Designing a minibinder against the Pseudomonas prophage integrase IntA

The binder covers a patch of IntA made of β-strands, their neighbouring loops and an adjoining helix. Hydrophobic side chains lie exposed on the strands, with arginines and lysines around them. The 89-residue binder meets this surface mainly through its second and third helices and the loop between them.

Target sequence: MPLLEFTARHARTIGKNYTLGDFDGLSLWVTKAGGKLWLFRYYWEGRQQRMSFGAYPDVSLKHARERRDEARELLAENINPCAHRKQARQEAEAEVKWGNFRSALGSTIY

Starting binder: MVEEKIKEIEEEIKNVKEFKNEFKEIFKKSGKGYNPNLYKMVESIVEAYIEEKEEEIEKIEKEGKEPDYYYLDIESLLESLKEIIEKLQ

Predicted starting complex, target first:
């Protein structure tokens, strides 16, 4: 059953982290303290991977589904959605506003 | 080796904790509080991520091998949180 906008809006903490599933790998991660994050689950090189599409309600259910569909198109072309988004971001940014953070991420990612 | 994997996870936890500290400073300096729920949202997500990573370490230590479960890509997580922070500036 697909996730409803009402369910996403009114999802409440239950004292532990949990997920509310939509279709095709999209889910809403509801954290113990009440944060809500869109996650996309996919399979890459023998491992299950998750990536974030942004936080609810900043990113709507409709926009999260659009990002899911775009990521699935990349997967159909054998392109890793995480790597693709990282490459596009690096090409778009000339400067690193979060330099220390980005440096730490760079060493971790590679 | 499992020991190298644990060190990688510990580094990811360190990086997210550093992000949380930097975010806290940005939030204090903003002084706006236009949406205090954004601060709580970011904090809750960071705490949940750390909890999952600590559980991952515990499973690796108990089983002696990397568990077969989901990785949350740390770069995508931080990018998502950065979008929230850009609204505070």
């Amino acid at each position: 059953m697909p996730l409803l906008e009402f369910t996403a809006r009114h999802a409440r903490t239950i004292g532990k982290n949990y997920t509310l599933g939509d279709f095709d790998g999209l889910s809403l991660w509801v954290t113990k303290a009440g944060g809500k994050l869109w996650l996309f689950r996919y399979y890459w090189e023998g491992r299950q991977q998750r990536m974030s599409f942004g936080a609810y309600p900043d990113v709507s259910l409709k926009h999260a589904r659009e990002r899911r569909d775009e990521a699935r198109e990349l997967l159909a072309e054998n392109i890793n959605p995480c790597a693709h988004r990282k490459q596009a971001r690096q090409e778009a940014e000339a400067e690193v506003k979060w330099g220390n953070f980005r440096s730490a991420l760079g060493s971790t990612i590679y | 080796m499992v020991e190298e994997k644990i060190k990688e996870i510990e580094e990811e936890i360190k990086n997210v904790k550093e992000f949380k500290n930097e975010f806290k400073e940005i939030f204090k300096k903003s002084g706006k509080g236009y949406n205090p729920n954004l601060y709580k949202m970011v904090e809750s997500i960071v705490e949940a991520y750390i909890e999952e990573k600590e559980e991952e370490i515990e499973k690796i230590e108990k089983e002696g091998k990397e568990p077969d479960y989901y990785y949350l890509d740390i770069e995508s997580l931080l990018e998502s949180l950065k979008e929230i922070i850009e609204k505070l500036q």

Every structure and outcome here is predicted by a model, and none has been checked by experiment. Each step alters the best design so far, and its changes carry forward only if it ranks higher.

1. Problem: Are S44A, K65T and S76E together a help, a hindrance or neither for predicted binding? Solution: A hindrance, so the starting design stays. Binder Ser44 hydrogen-bonds to target Thr31 and the Gly35 backbone, which alanine only grazes. Binder Glu76 gains a salt bridge to target Arg85, and position 65 remains off the interface. However, the binder shifts, losing contacts with target Arg41 and Arg47. No single change can be blamed.

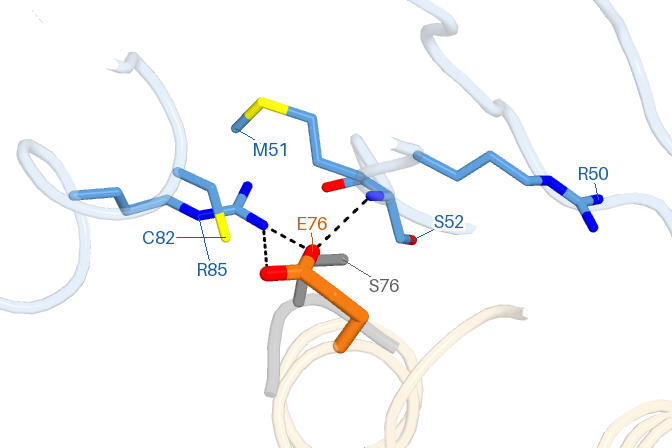
S76E near target Met51, Ser52 and Arg85, with the old side chain gray, the new one orange and target residues blue. Here and below, any dashes link polar atoms that lie close in one sampled model; a bond that most other predictions lack is treated as absent in the text.

2. Problem: With Y70P, L72I and E75D, would the binder be expected to hold on more firmly? Solution: Yes, more firmly, and all three carry forward. Binder Pro70 gives up tyrosine's hydrogen bond to target Arg41 but adds contact with Gln49 and a backbone hydrogen bond to Arg50. Binder Ile72 lies against target Trp29 and Leu39, where leucine met Leu39, Arg50 and Met51. Binder Asp75 turns a simple contact with target Lys86 into a salt bridge. Proline may steady the loop, though the credit cannot be divided.

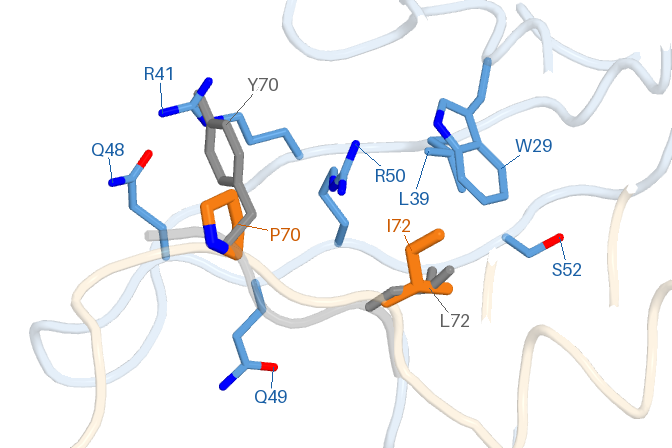
Y70P and L72I beside target Trp29, Leu39, Arg41 and Arg50.

3. Problem: Does D75A hurt or help predicted binding? Solution: It hurts. Binder Asp75 pairs with target Lys86, whereas alanine makes no lasting contact. Because this change comes alone, the lost charge pair is the likely cause.

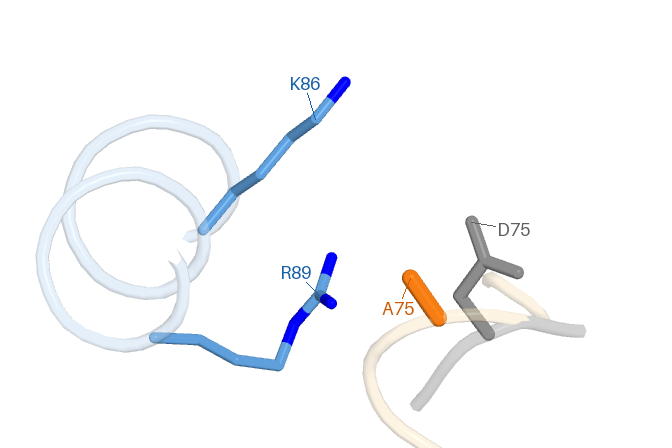
D75A with target Lys86 and Arg89.

4. Problem: Is the version with S44K, E51D and P70D a better binder than the best design so far? Solution: No, it is predicted to be poorer. Binder Lys44 loses serine's hydrogen bonds. Binder Asp51, shorter than glutamate, no longer reaches target Asn17 and Lys32, and binder Asp70 lacks proline's contacts with target Arg41 and Arg50. An acid near basic residues does not guarantee a salt bridge.

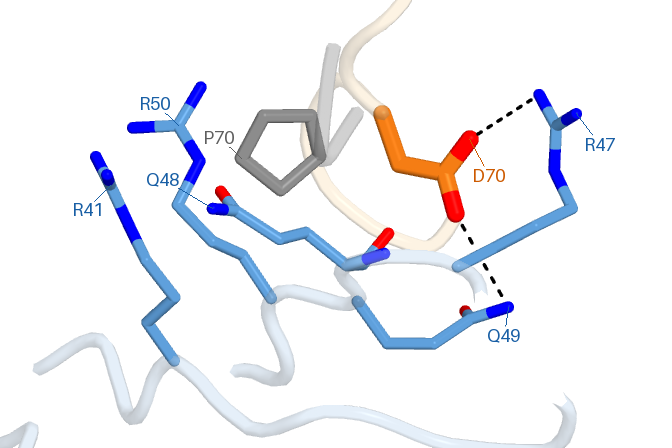
P70D among target Arg41, Gln48, Gln49 and Arg50.

5. Problem: What is your verdict on K40V, E51Q, S80Q and E83T? Solution: A large hindrance to modelled binding. Binder Gln51 touches target Trp29 but loses Asn17 and the Lys32 salt bridge. Binder Gln80 hydrogen-bonds to target Ala55 and Asp58 instead of Ser52 and Gly54. Binder Val40 newly meets target Gly34, while position 83 goes from faint contact to none. The binder docks differently, so these may be consequences of the move as much as causes.

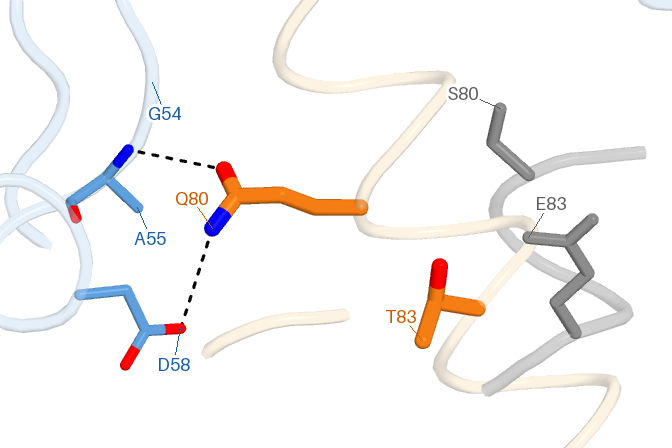
S80Q and E83T, with the designs overlaid, near target Gly54, Ala55 and Asp58.

6. Problem: Would S44G give a firmer predicted hold? Solution: Yes, a firmer one, and it is kept. Glycine gives up serine's hydrogen bonds and only brushes target Thr31 and Ala33. Elsewhere, binder Met41 gains contact with target Gly35, and binder Tyr71 bonds backbone to backbone with target Arg50. Removing the side chain plausibly lets the helix settle closer, which can be worth more than the bonds surrendered.

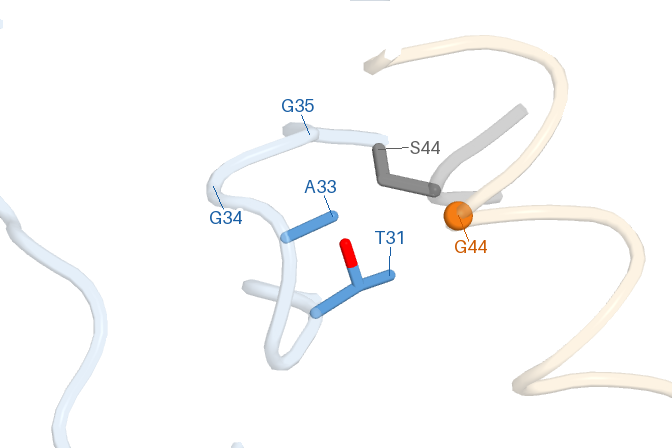
S44G facing target Thr31, Ala33, Gly34 and Gly35.

7. Problem: Does I84L help or hurt? Solution: It hurts computed binding. Binder Ile84 rests against target Ala55, and leucine keeps that contact while adding Asp58. Farther away, binder Pro70 loses touch with target Gln49. These small differences do not clearly explain the result.

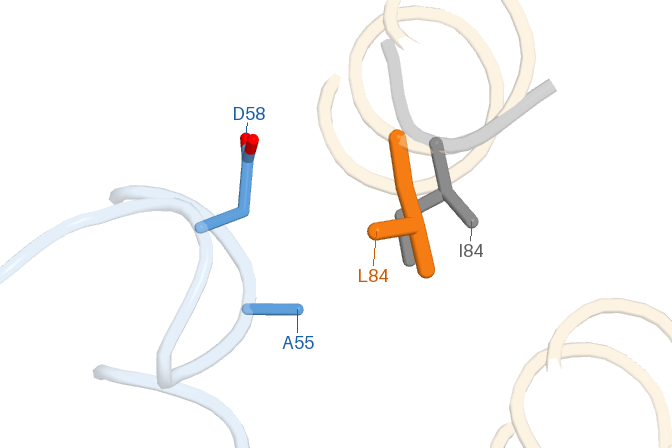
I84L beside target Ala55 and Asp58.

8. Problem: Do M41R, P70F and I72L make a better binder than the best design so far? Solution: No, the prediction is a far poorer one. Binder Arg41 trades methionine's contacts with target Gly35 and Ala55 for a hydrogen bond to the Tyr56 backbone. Of proline's partners, binder Phe70 keeps only target Arg50, and binder Leu72 exchanges target Trp29 for Met51. A looser fit of the loop on the strands may account for much of the loss.

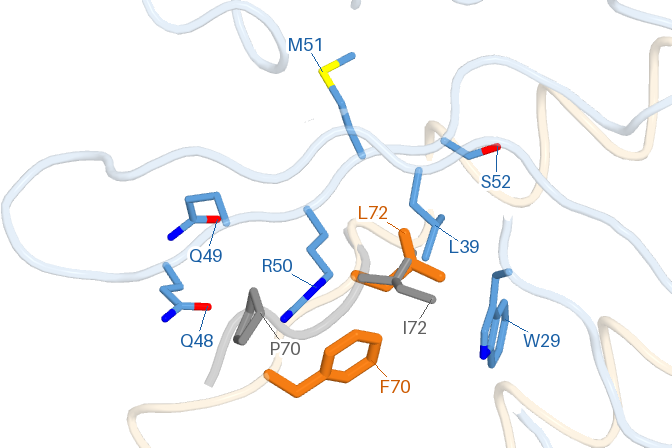
I72L and P70F with target Trp29, Leu39, Arg50 and Met51.

9. Problem: Is E66F a help, a hindrance or neither? Solution: A predicted hindrance. Binder Glu66 forms a salt bridge with target Arg47, while phenylalanine finds no steady partner. Contacts with target Gly35, Gln48 and the Arg50 backbone also go, although binder Glu52 gains one with target Trp29. The cost may lie in that wider disturbance as well as in the missing charge.

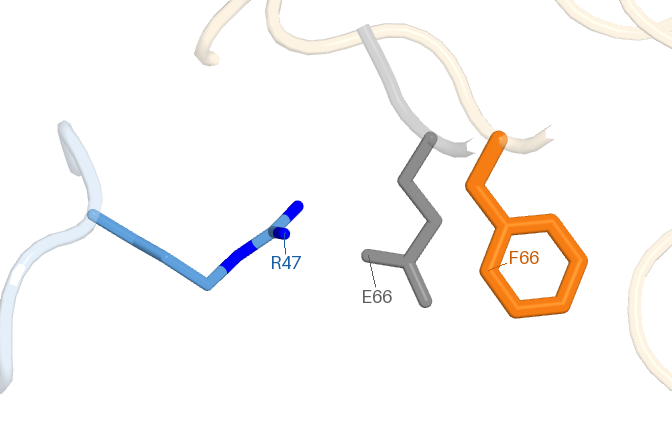
E66F near target Arg47.

10. Problem: Given N37E, M41S, E79D and S80N, would the binder grip more tightly? Solution: Yes, by prediction, and all four carry forward. Binder Glu37 reaches target Pro57, where asparagine had no partner. Binder Ser41 replaces methionine's nonpolar contacts with hydrogen bonds to the target backbone at Lys36 and Tyr56. Binder Asp79 pairs with target Arg89 as well as Arg85, and binder Asn80 preserves serine's bonds to target Ser52 and Gly54 while also touching Phe53. Short polar groups appear to suit this exposed backbone and charge, though none is tested alone. The gain comes despite lost links to target Asn17, Arg47 and Gln48.

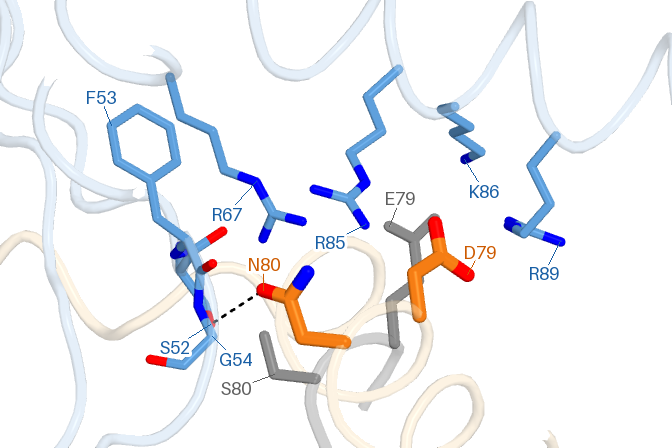
S80N and E79D with target Ser52, Phe53, Gly54, Arg85 and Arg89.

11. Problem: Do N35F, P70L and D75W hurt or help modelled binding? Solution: They hurt greatly. The binder cannot be placed reliably, so its new contacts are unknown. Binder Asn35 only skims target Pro57, but the other changes remove the proline lying along target Gln48 to Arg50 and the acid paired with Lys86 and Arg89. Those losses are the likelier causes.

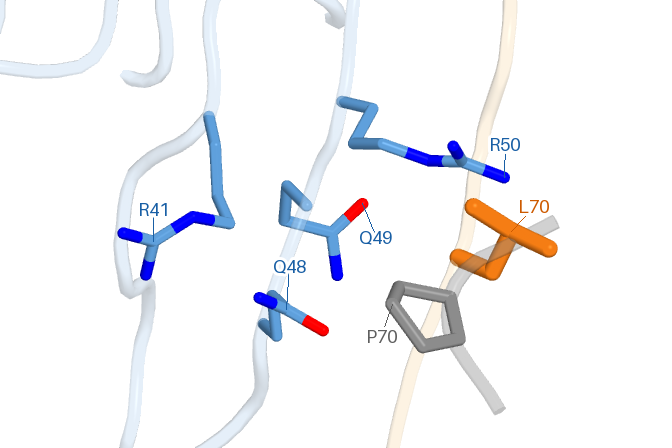
P70L with target Arg41, Gln48, Gln49 and Arg50.

12. Problem: Does the version with E52N, I72K and N80S bind better than the best design so far? Solution: No, it is expected to bind far worse, and no dependable docking emerges. It removes binder Glu52's charge pair with target Arg50 and puts a positive charge where binder Ile72 meets target Trp29, Leu39 and Arg50. Serine at binder position 80 serves in earlier designs, making it the weakest suspect.

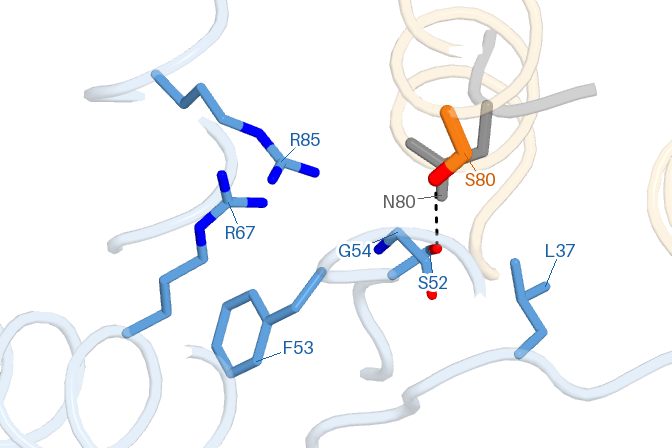
N80S near target Ser52, Phe53 and Gly54.

13. Problem: How would you judge E37L, S76N, N80Y and I84N? Solution: A severe hindrance in the prediction, leaving the binder's placement uncertain. Beforehand, binder Glu37 and Ile84 touch target Pro57 and Asp58 respectively, while binder Ser76 and Asn80 hydrogen-bond to target Ser52. Enlarging both of the latter side chains may crowd the strand, but no trustworthy structure confirms this.

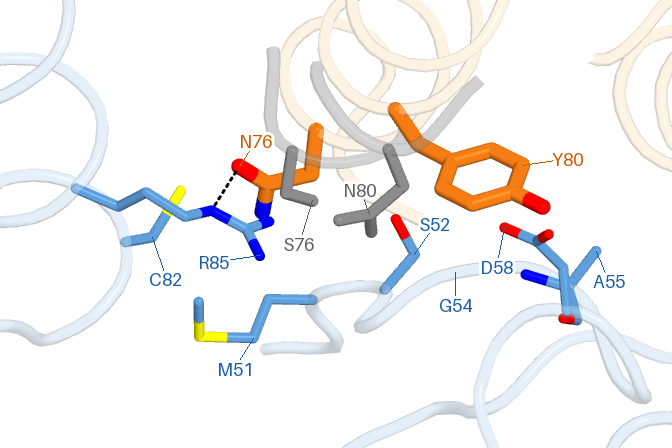
N80Y and S76N with target Met51, Ser52, Gly54 and Arg85.

14. Problem: Would N80W alone make the modelled hold firmer? Solution: No, far less firm. Tryptophan lies against target Leu37, Gly54 and Ala55 but loses asparagine's hydrogen bonds to Ser52 and Gly54. Binder Ser41 and Gly44 also lose their bonds to target Tyr56 and Thr31. The large ring seems to unseat the neighbouring helix as well as removing polar contacts.

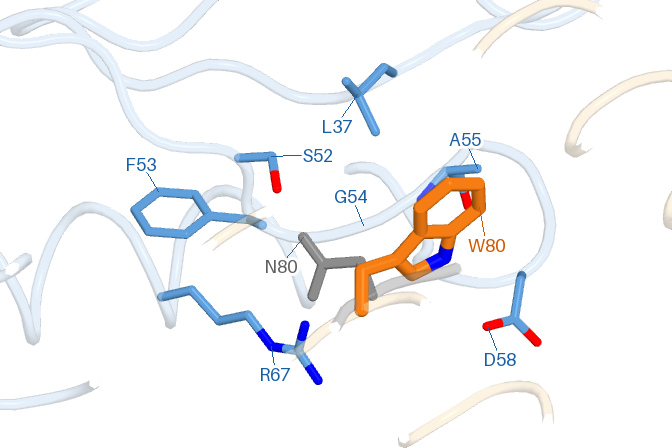
N80W among target Leu37, Ser52, Gly54 and Ala55.

15. Problem: Do E37Q, K40M, S76L and L77T help or hurt? Solution: They hurt predicted binding badly. Binder Leu76 touches target Arg85 in place of serine's bond to the Ser52 backbone. Binder Thr77 hydrogen-bonds to target Ser52 but loses leucine's hydrophobic contact with Leu37. Binder Gln37 lets go of target Pro57, and position 40 stays marginal. The backbone bond between binder Asp73 and target Arg50 also disappears, suggesting a poorer seat on the strands.

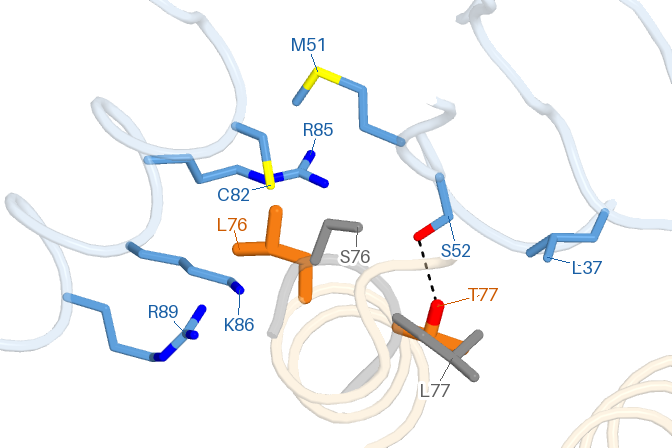
S76L and L77T with target Leu37, Ser52 and Arg85.

16. Problem: Is the I45M version a better binder than the best design so far? Solution: No, it is computed to be much poorer. Binder Ile45 nestles among target Gly35, Lys36, Leu37 and Ala55, and methionine keeps only the last two. Binder Gly44, Ile72 and Leu77 lose contacts too, and new ones, including with target Trp98 and Phe101, do not compensate. Both side chains are hydrophobic, so isoleucine's compact, branched shape probably matters.

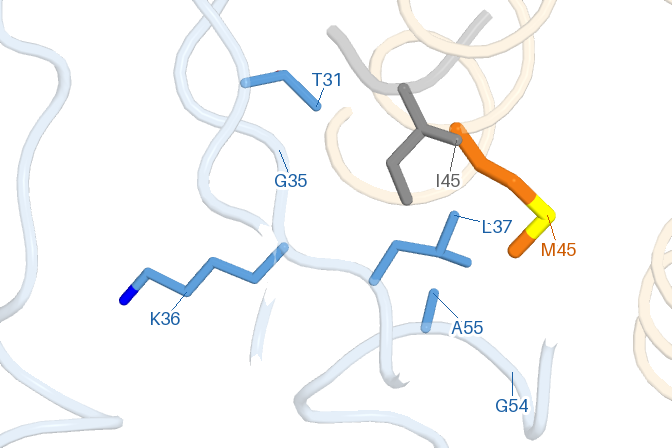
I45M among target Gly35, Lys36, Leu37 and Ala55.

17. Problem: Are L38R, E52M and I72Y a help, a hindrance or neither? Solution: A major predicted hindrance, with no reliable bound arrangement. Binder Leu38 hardly reaches the target to begin with. Methionine cannot replace binder Glu52's salt bridge to target Arg50, and tyrosine may be too large for binder Ile72's place beside target Trp29 and Leu39.

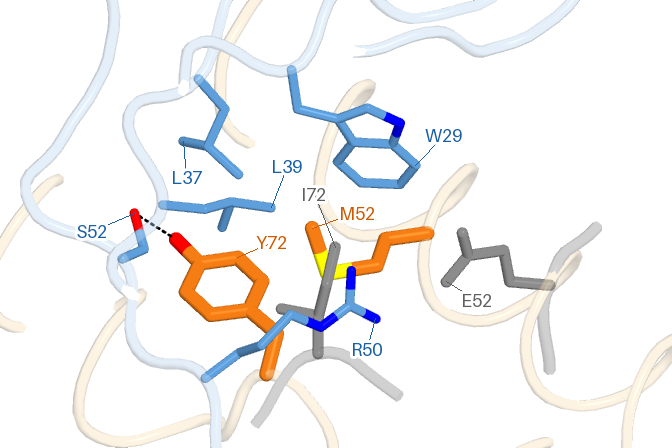
I72Y and E52M with target Trp29, Leu39 and Arg50.

18. Problem: With L38F, I45M and L77N, would the binder hold on more firmly? Solution: No, much less firmly by prediction, and its position is unresolved. Binder Leu38 is peripheral, but I45M is already damaging alone. Polar asparagine also replaces binder Leu77, which shares target Leu37 with binder Ile45, so that hydrophobic contact is probably weakened from both sides.

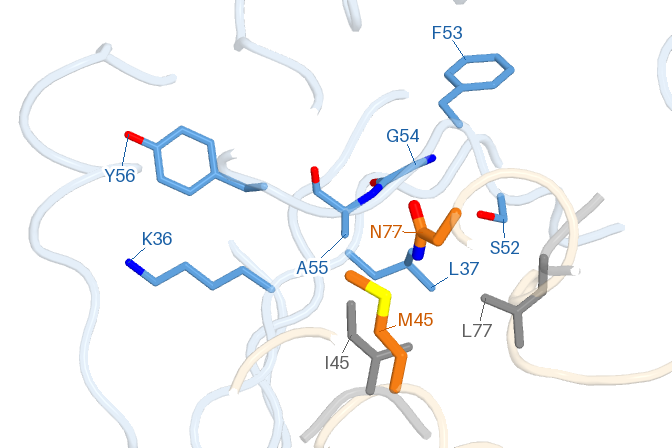
I45M and L77N, with the designs overlaid, near target Lys36, Leu37, Ser52 and Ala55.

The best design overall comes from step 10 and carries N37E, M41S, S44G, Y70P, L72I, E75D, E79D and S80N. It ranks far above the start, and its interface is predicted with confidence.

Final binder: MVEEKIKEIEEEIKNVKEFKNEFKEIFKKSGKGYNPELYKSVEGIVEAYIEEKEEEIEKIEKEGKEPDYPYIDIDSLLDNLKEIIEKLQ

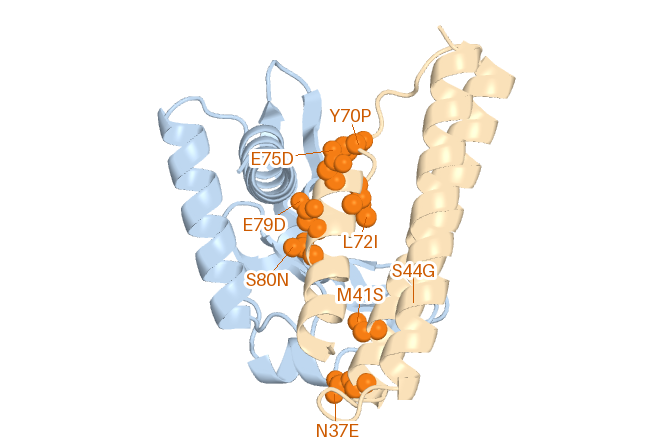
The whole final complex, with the target pale blue, the binder pale orange and side chains that differ from the start as orange spheres.

What, then, does IntA want from a binder? At the centre, the predictions favor compact hydrophobic side chains: binder Ile45 and Leu77 around target Leu37, and binder Ile72 against target Trp29 and Leu39. In the binder's loop they favor Pro70 along target Gln48 to Arg50, with binder Asp73 bonding backbone to backbone with that arginine.

Where the helices approach the target's backbone, the predictions favor small residues: glycine at binder position 44 and short hydrogen-bonding side chains at 41, 76 and 80. Around the edge they favor acids, with binder Glu51 facing target Lys32, binder Glu52 facing target Arg50, and binder Asp75 and Asp79 facing target Arg85, Lys86 and Arg89.

Single changes argue against methionine at binder position 45, phenylalanine at 66, alanine at 75, tryptophan at 80 and leucine at 84. Grouped changes suggest, less certainly, avoiding replacement of Pro70, charge or bulk at 72, larger residues at 76, polar residues at 77 and loss of the glutamates at 51 and 52.